Side-chain swaps in a minibinder for HigA

HigA from Spirochaetia is the antidote protein of a bacterial toxin-antitoxin module. The site considered here combines nonpolar and charged side chains on its helices with neighboring loops.

Target sequence: MKNNRIPTPTVAEILKEEFLEPMQITPYKLSKELHVSTSTILDILHGKRKITVDMSLRLSKFFGMSEKFWINLQTDLDIREKKEKLKTKLDSIRTLKLSA

The starting design, a 93-residue minibinder: SIPEMLKEIFNGLEKLMPAIFKWIDEHPEIEVPKEVKESLGRTEESLRSRTVSKQTIKDLHTIFRFFAKNGVASHPIDLHKIMSVIKKVLALQ

In silico complex, binder last:
Amino acid sequence: MKNNRIPTPTVAEILKEEFLEPMQITPYKLSKELHVSTSTILDILHGKRKITVDMSLRLSKFFGMSEKFWINLQTDLDIREKKEKLKTKLDSIRTLKLSA
Amino acid sequence: SIPEMLKEIFNGLEKLMPAIFKWIDEHPEIEVPKEVKESLGRTEESLRSRTVSKQTIKDLHTIFRFFAKNGVASHPIDLHKIMSVIKKVLALQ
Repeated sequence: MKNNRIPTPTVAEILKEEFLEPMQITPYKLSKELHVSTSTILDILHGKRKITVDMSLRLSKFFGMSEKFWINLQTDLDIREKKEKLKTKLDSIRTLKLSA
Repeated sequence: SIPEMLKEIFNGLEKLMPAIFKWIDEHPEIEVPKEVKESLGRTEESLRSRTVSKQTIKDLHTIFRFFAKNGVASHPIDLHKIMSVIKKVLALQ
């Protein structure tokens, strides 16, 4: 019934669709600007490689945004997916109650 | 269908826009650029009139970049999802 909902995007989809395509930046050009191998960029775009802190810094510098954006994006997306898979396990964990 | 996609867009904006304004109110130390304020205003107008256009995509992307520049990921994710549906609607017309 709810299968027609827009799927949660991937980091790769956001990098490609919101940054590279609108700005007409190829994976090759990006790799040269970031001083990394083109294979590293392609692996990220194909979903084979996670964004590291190193890569987050390079991407953020090049695109002129917060140093933490890409790592926060990846983390937020990972949390969204993991919460769904772990729902039953997480529901079984009781929150610690602390007194001041 | 186009009517279902439009409903999804506007339901998404109805939830997202108040969250965005709340974030802005909670972060008075962060100046909101004039272009971002204008994009927010046009997006509210698009929601009120229940219409979308290529300008709506540009305005949502402007808002996207504002949050990205400030390191916020959650709103960019939701903005991307809405822009994706708008792009589909416009491509089908």

The binder faced HigA mainly through its third and fourth helices. Each variant was made from the working design, meaning the best one so far. All structures and binding changes came from a computer model judging predicted interfaces, and none was measured.

The first swap was I77L, in the binder's fourth helix, where I77 lay against HigA's P9, L73, D76, L77 and R80. Predicted affinity was much lower. Leucine kept target L73 and L77 and reached I14 but lost the rest, and hydrogen bonds from the binder's backbone to target S66 and R80 disappeared. Both side chains are equally large and greasy, so the position of the branch probably mattered.

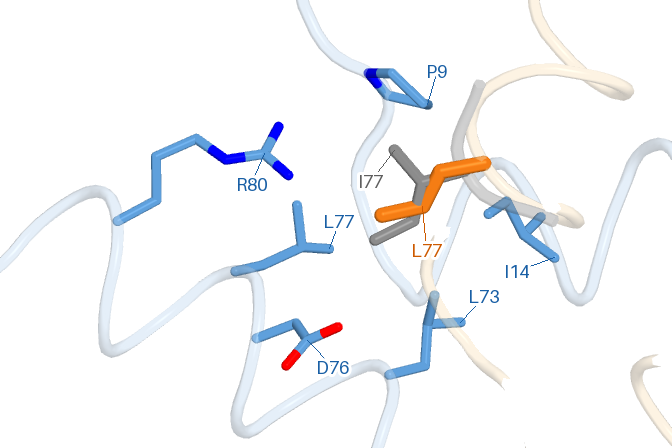
I77L, with the old side chain in gray, the new one in orange, and target P9, I14, L73, D76, L77 and R80 in blue. These views use one predicted model apiece and draw its polar contacts as dashes; the text goes by what most predictions agree on, which may be fewer bonds.

A turn along that helix, H80N replaced a histidine that touched target P9 and I14 and hydrogen-bonded to E17 and E18. The swap was predicted to impair binding severely. No reliable arrangement of the complex emerged. Asparagine can form hydrogen bonds, but it may have been too short to serve both the glutamates and the nonpolar surface.

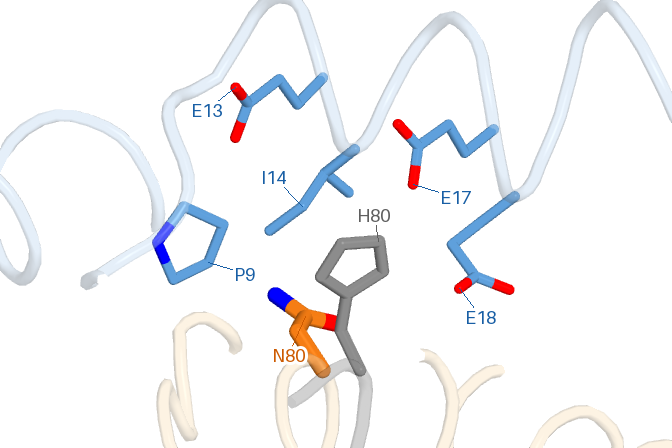
H80N laid onto the earlier design's pose, near target P9, I14, E17 and E18.

I77Q put an amide in place of the isoleucine lying among target P9, L73 and L77. The predicted effect was strongly negative, and the binder's placement became uncertain. Burying a polar group in those greasy surroundings was probably costly.

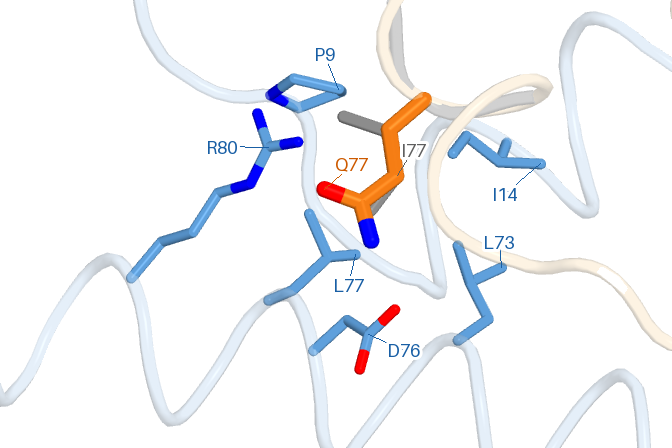
I77Q among target P9, L73, L77 and R80.

S74E changed a fourth-helix serine whose backbone hydrogen-bonded to target R80. Predicted affinity was lower. The bond survived, so the contacts did not explain the decline, though the acidic target D76 nearby may have disfavored another negative charge.

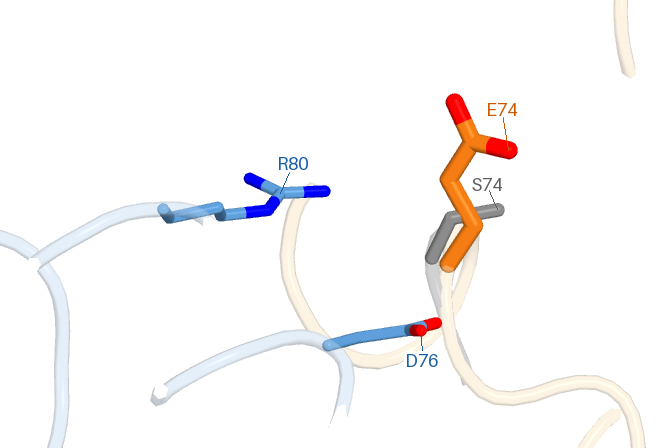
S74E beside target D76 and R80.

With I77K, lysine replaced the isoleucine that spanned the surface from target P9 to D76 and R80. This was predicted to destabilize the complex greatly, and the model could not place the binder with confidence. Lysine could in principle pair with HigA's D76, but the adjacent leucines and positive R80 likely made a poor home for it.

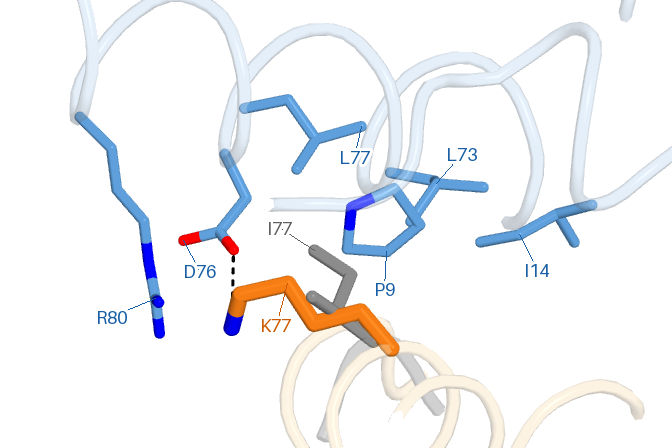
I77K with target L73, D76, L77 and R80.

The next variant combined H61Y in the third helix with H80K in the fourth. Both histidines had hydrogen-bonded to target E18. Predicted affinity was far lower, with no trustworthy structure to inspect. Given H80N, losing the ring at binder position 80 was a plausible cause, but the swaps could not be judged separately.

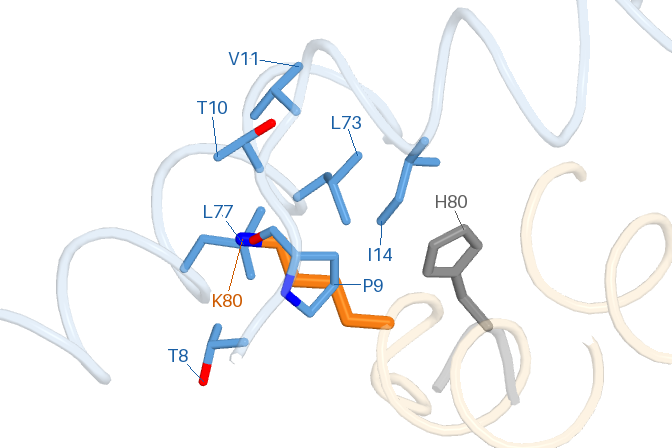
H80K laid onto the earlier design's pose, near target P9, I14, L73 and L77.

A68L enlarged a third-helix alanine that rested against target F69. A large negative effect on binding was predicted, and the binder found no dependable position. Leucine ordinarily suits an aromatic neighbor, which suggests that the obstacle was lack of room.

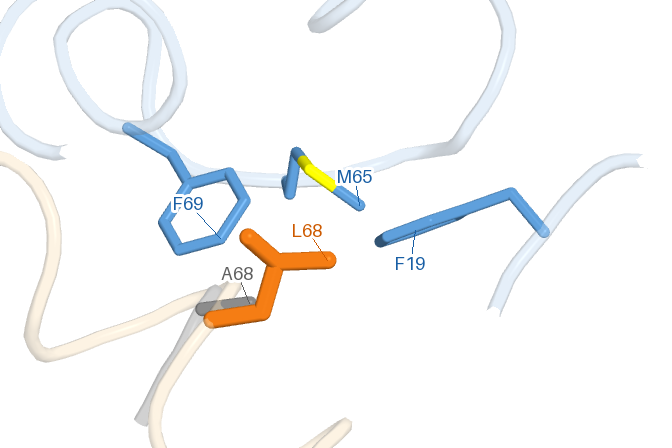
A68L laid onto the earlier design's pose, beside target F19, M65 and F69.

F64R and G71L came together. The binder's F64, in the third helix, nestled against target I14, E18 and F19, while G71, in the following loop, made a backbone hydrogen bond to target N72. The pair was predicted to impair binding heavily and left the geometry unresolved. A buried charge, a crowded loop or both could have been responsible.

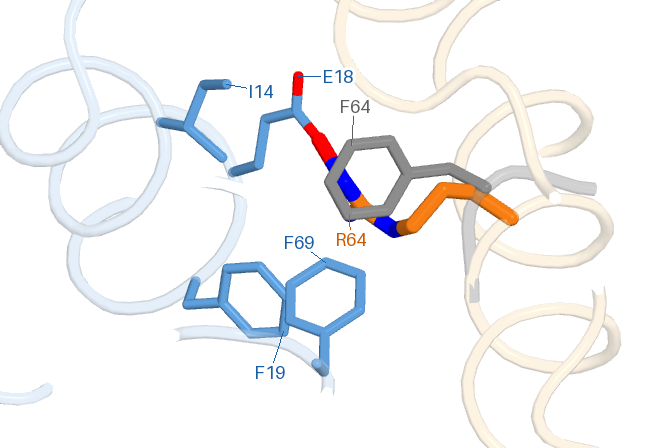
F64R among target I14, E18, F19 and F69.

G71E changed only that loop glycine, the partner of target N72. Predicted affinity was much lower, and the new contacts could not be read reliably. Glycine permits backbone angles that strain other residues, and a need for such a turn would fit both variants at this position.

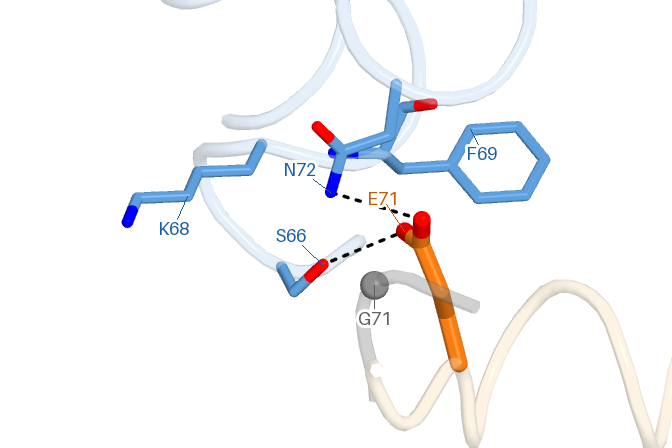
G71E near target S66, K68, F69 and N72.

Still on the starting sequence, R65L replaced a third-helix arginine that had no consistent contact with HigA. The swap was predicted to improve binding. Leucine settled against target F19 and M23, probably covering a nonpolar patch that arginine had left unused. Nearby, the binder's H61 gained contact with target P22 and shifted its hydrogen bond to the backbone of E18. This variant became the working design.

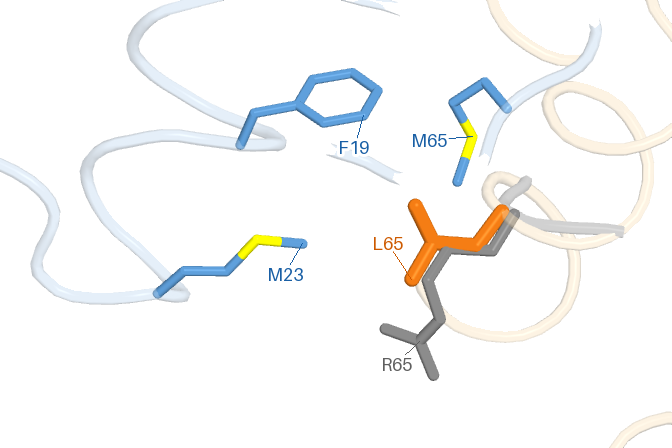
R65L beside target F19, M23 and M65.

A73D introduced an acid early in the fourth helix, where alanine touched target N72 and L73. It was predicted to destabilize the complex. Aspartate lost target L73 and sat close to D76, suggesting repulsion between like charges. The binder's G71 also lost its bond to target N72, and its A68 left target M65. A new hydrogen bond from binder E4 to target N4 apparently did not compensate.

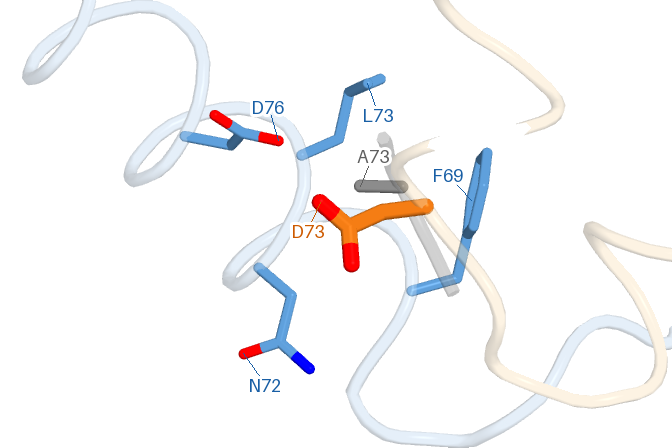
A73D with target F69, N72, L73 and D76.

Another variant paired E8L in the first helix with D78E in the fourth. The binder's E8 had touched target I6, and its D78 had formed a salt bridge with target R80. Predicted affinity was higher, and both swaps joined R65L in the working design. Leucine contacted HigA's N4 as well as I6, while the longer acid kept the salt bridge. A greasier partner for I6 or a more comfortable reach to R80 could have helped, but neither swap was tested alone.

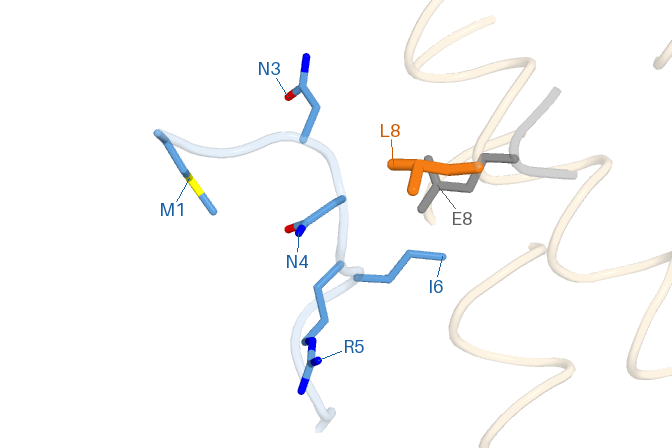
E8L beside target N3, N4, R5 and I6.

E4P altered a first-helix glutamate with no steady partner on the target. Predicted affinity was essentially unchanged, and the swap was not kept. Proline only grazed target N3. It is often tolerated near the start of a helix, and this position seemed to contribute little either way.

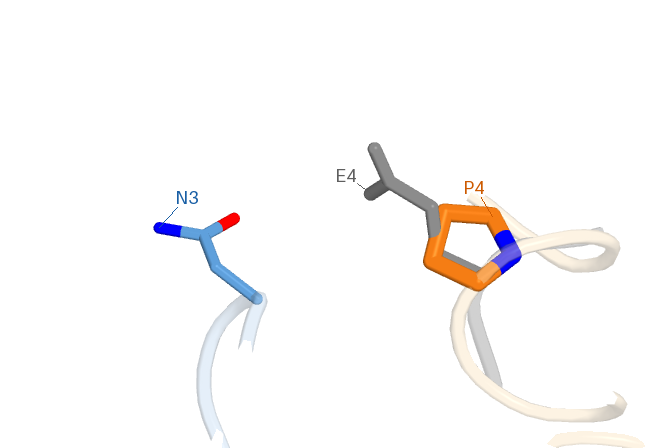
E4P near target N3.

F64H exchanged one ring for another at the binder position touching target I14, E18 and F19. The predicted effect was sharply negative. Histidine retained E18 and F19 but no longer reached I14. The binder's H80 switched its hydrogen bond from target E18 to E17, and its A68 lost a backbone bond to target S66. The smaller, more polar ring probably filled this hydrophobic spot poorly.

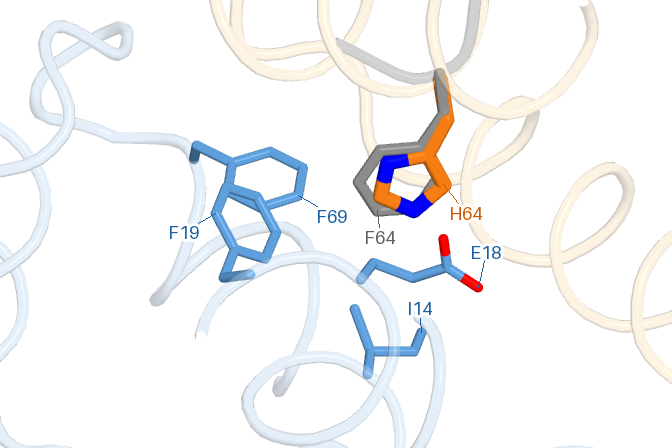
F64H among target I14, E18, F19 and F69.

L8W and V85W placed tryptophans in the first and fourth helices. Both original residues had touched target I6, and the leucine also met N4. Together the swaps were predicted to impair binding. The binder's W85 still touched I6, but W8 held no lasting contact with HigA. The extra bulk seemed to buy nothing along this loop, although the individual effects remained unknown.

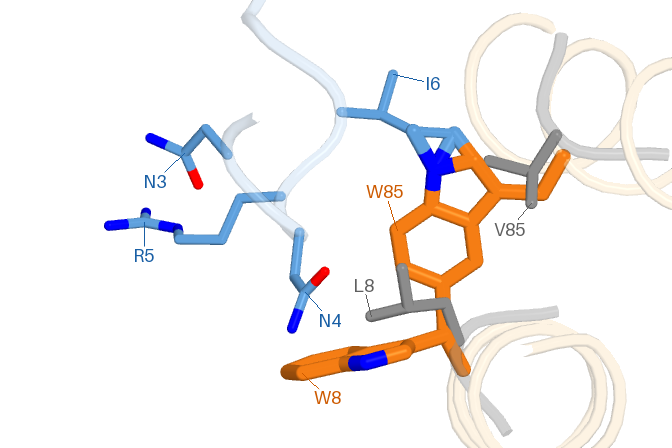
L8W and V85W around target N3, N4, R5 and I6.

F64Y and L65I changed third-helix neighbors, the first lying against target I14, E18 and F19, the second against F19 and M23. Predicted affinity was far lower. On the target, tyrosine traded I14 for F69 and isoleucine traded M23 for M65. The backbone bond from binder K69 to target S66 vanished, while binder H80 gained a bond to target E17. An added hydroxyl, a moved branch or both may have disturbed a close fit.

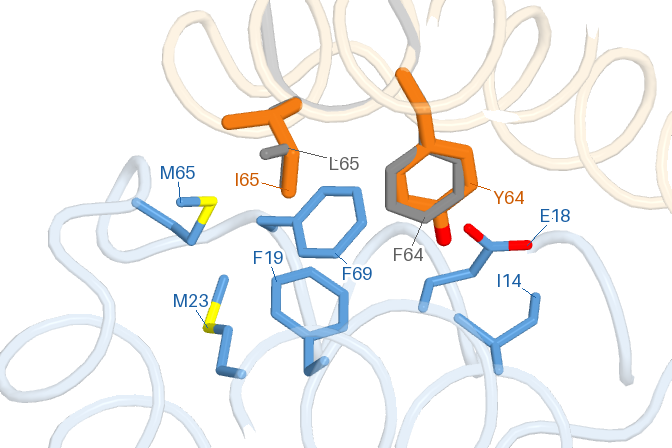
F64Y and L65I with target I14, F19, M23, M65 and F69.

H61N was combined with K81W. The binder's H61 had touched target P22 and bonded to the backbone of E18, while its K81, in the fourth helix, lay along target I6 and P9 near the positive R80. The variant was predicted to destabilize the complex substantially. Asparagine only brushed E18, tryptophan kept I6 but lost P9, and binder L8 parted from target N4. Any relief of charge repulsion was apparently outweighed by lost contacts, with neither swap isolated as the cause.

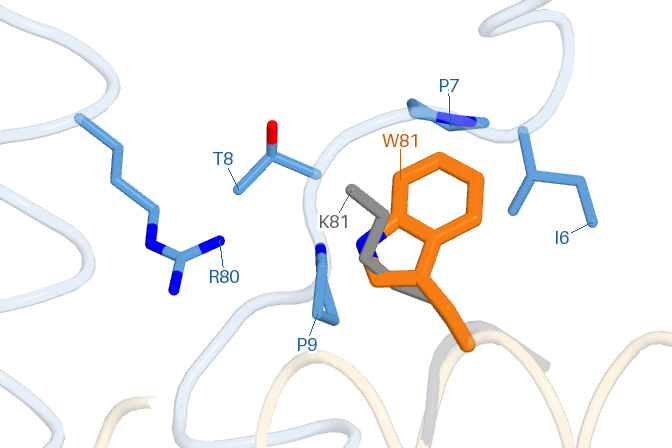
K81W near target I6, P7, P9 and R80.

The best design overall carried E8L, R65L and D78E. Its predicted affinity was much higher than that of the start, and its interface was modelled with confidence.

Final sequence: SIPEMLKLIFNGLEKLMPAIFKWIDEHPEIEVPKEVKESLGRTEESLRSRTVSKQTIKDLHTIFLFFAKNGVASHPIELHKIMSVIKKVLALQ

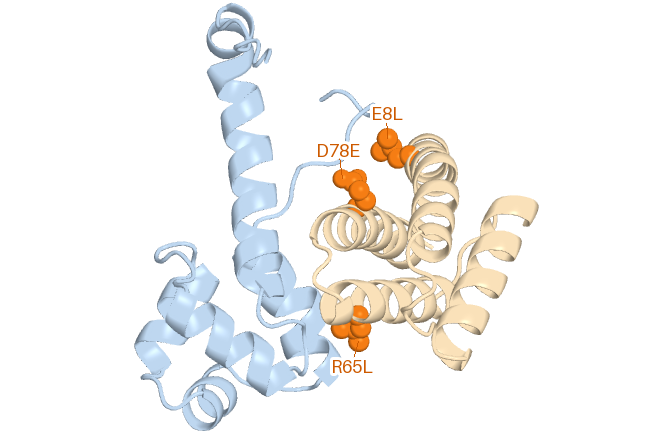
The final complex, with HigA in pale blue, the binder in pale orange, and the side chains changed by E8L, R65L and D78E as orange spheres.

Against HigA, the predictions favored closely fitted nonpolar side chains: phenylalanine at binder position 64 for target I14 and F19, leucine at 65 for F19 and M23, and isoleucine at 77 for P9, L73 and L77. They favored keeping the binder's H80, and less certainly H61, as hydrogen-bonding partners for target E18. Where the binder passed close to target F69 and N72, its small A68, G71 and A73 were preferred. At the edges, leucine at 8 against target N4 and I6 and glutamate at 78 opposite R80 were favored as a pair.

The predictions argued against polar replacements at binder positions 64 and 77, added bulk at 68 and 71, and new acids at 73 and 74 near target D76. Even a similar side chain could be a poor substitute, so the modelled site appeared to want matching shape as much as matching chemistry.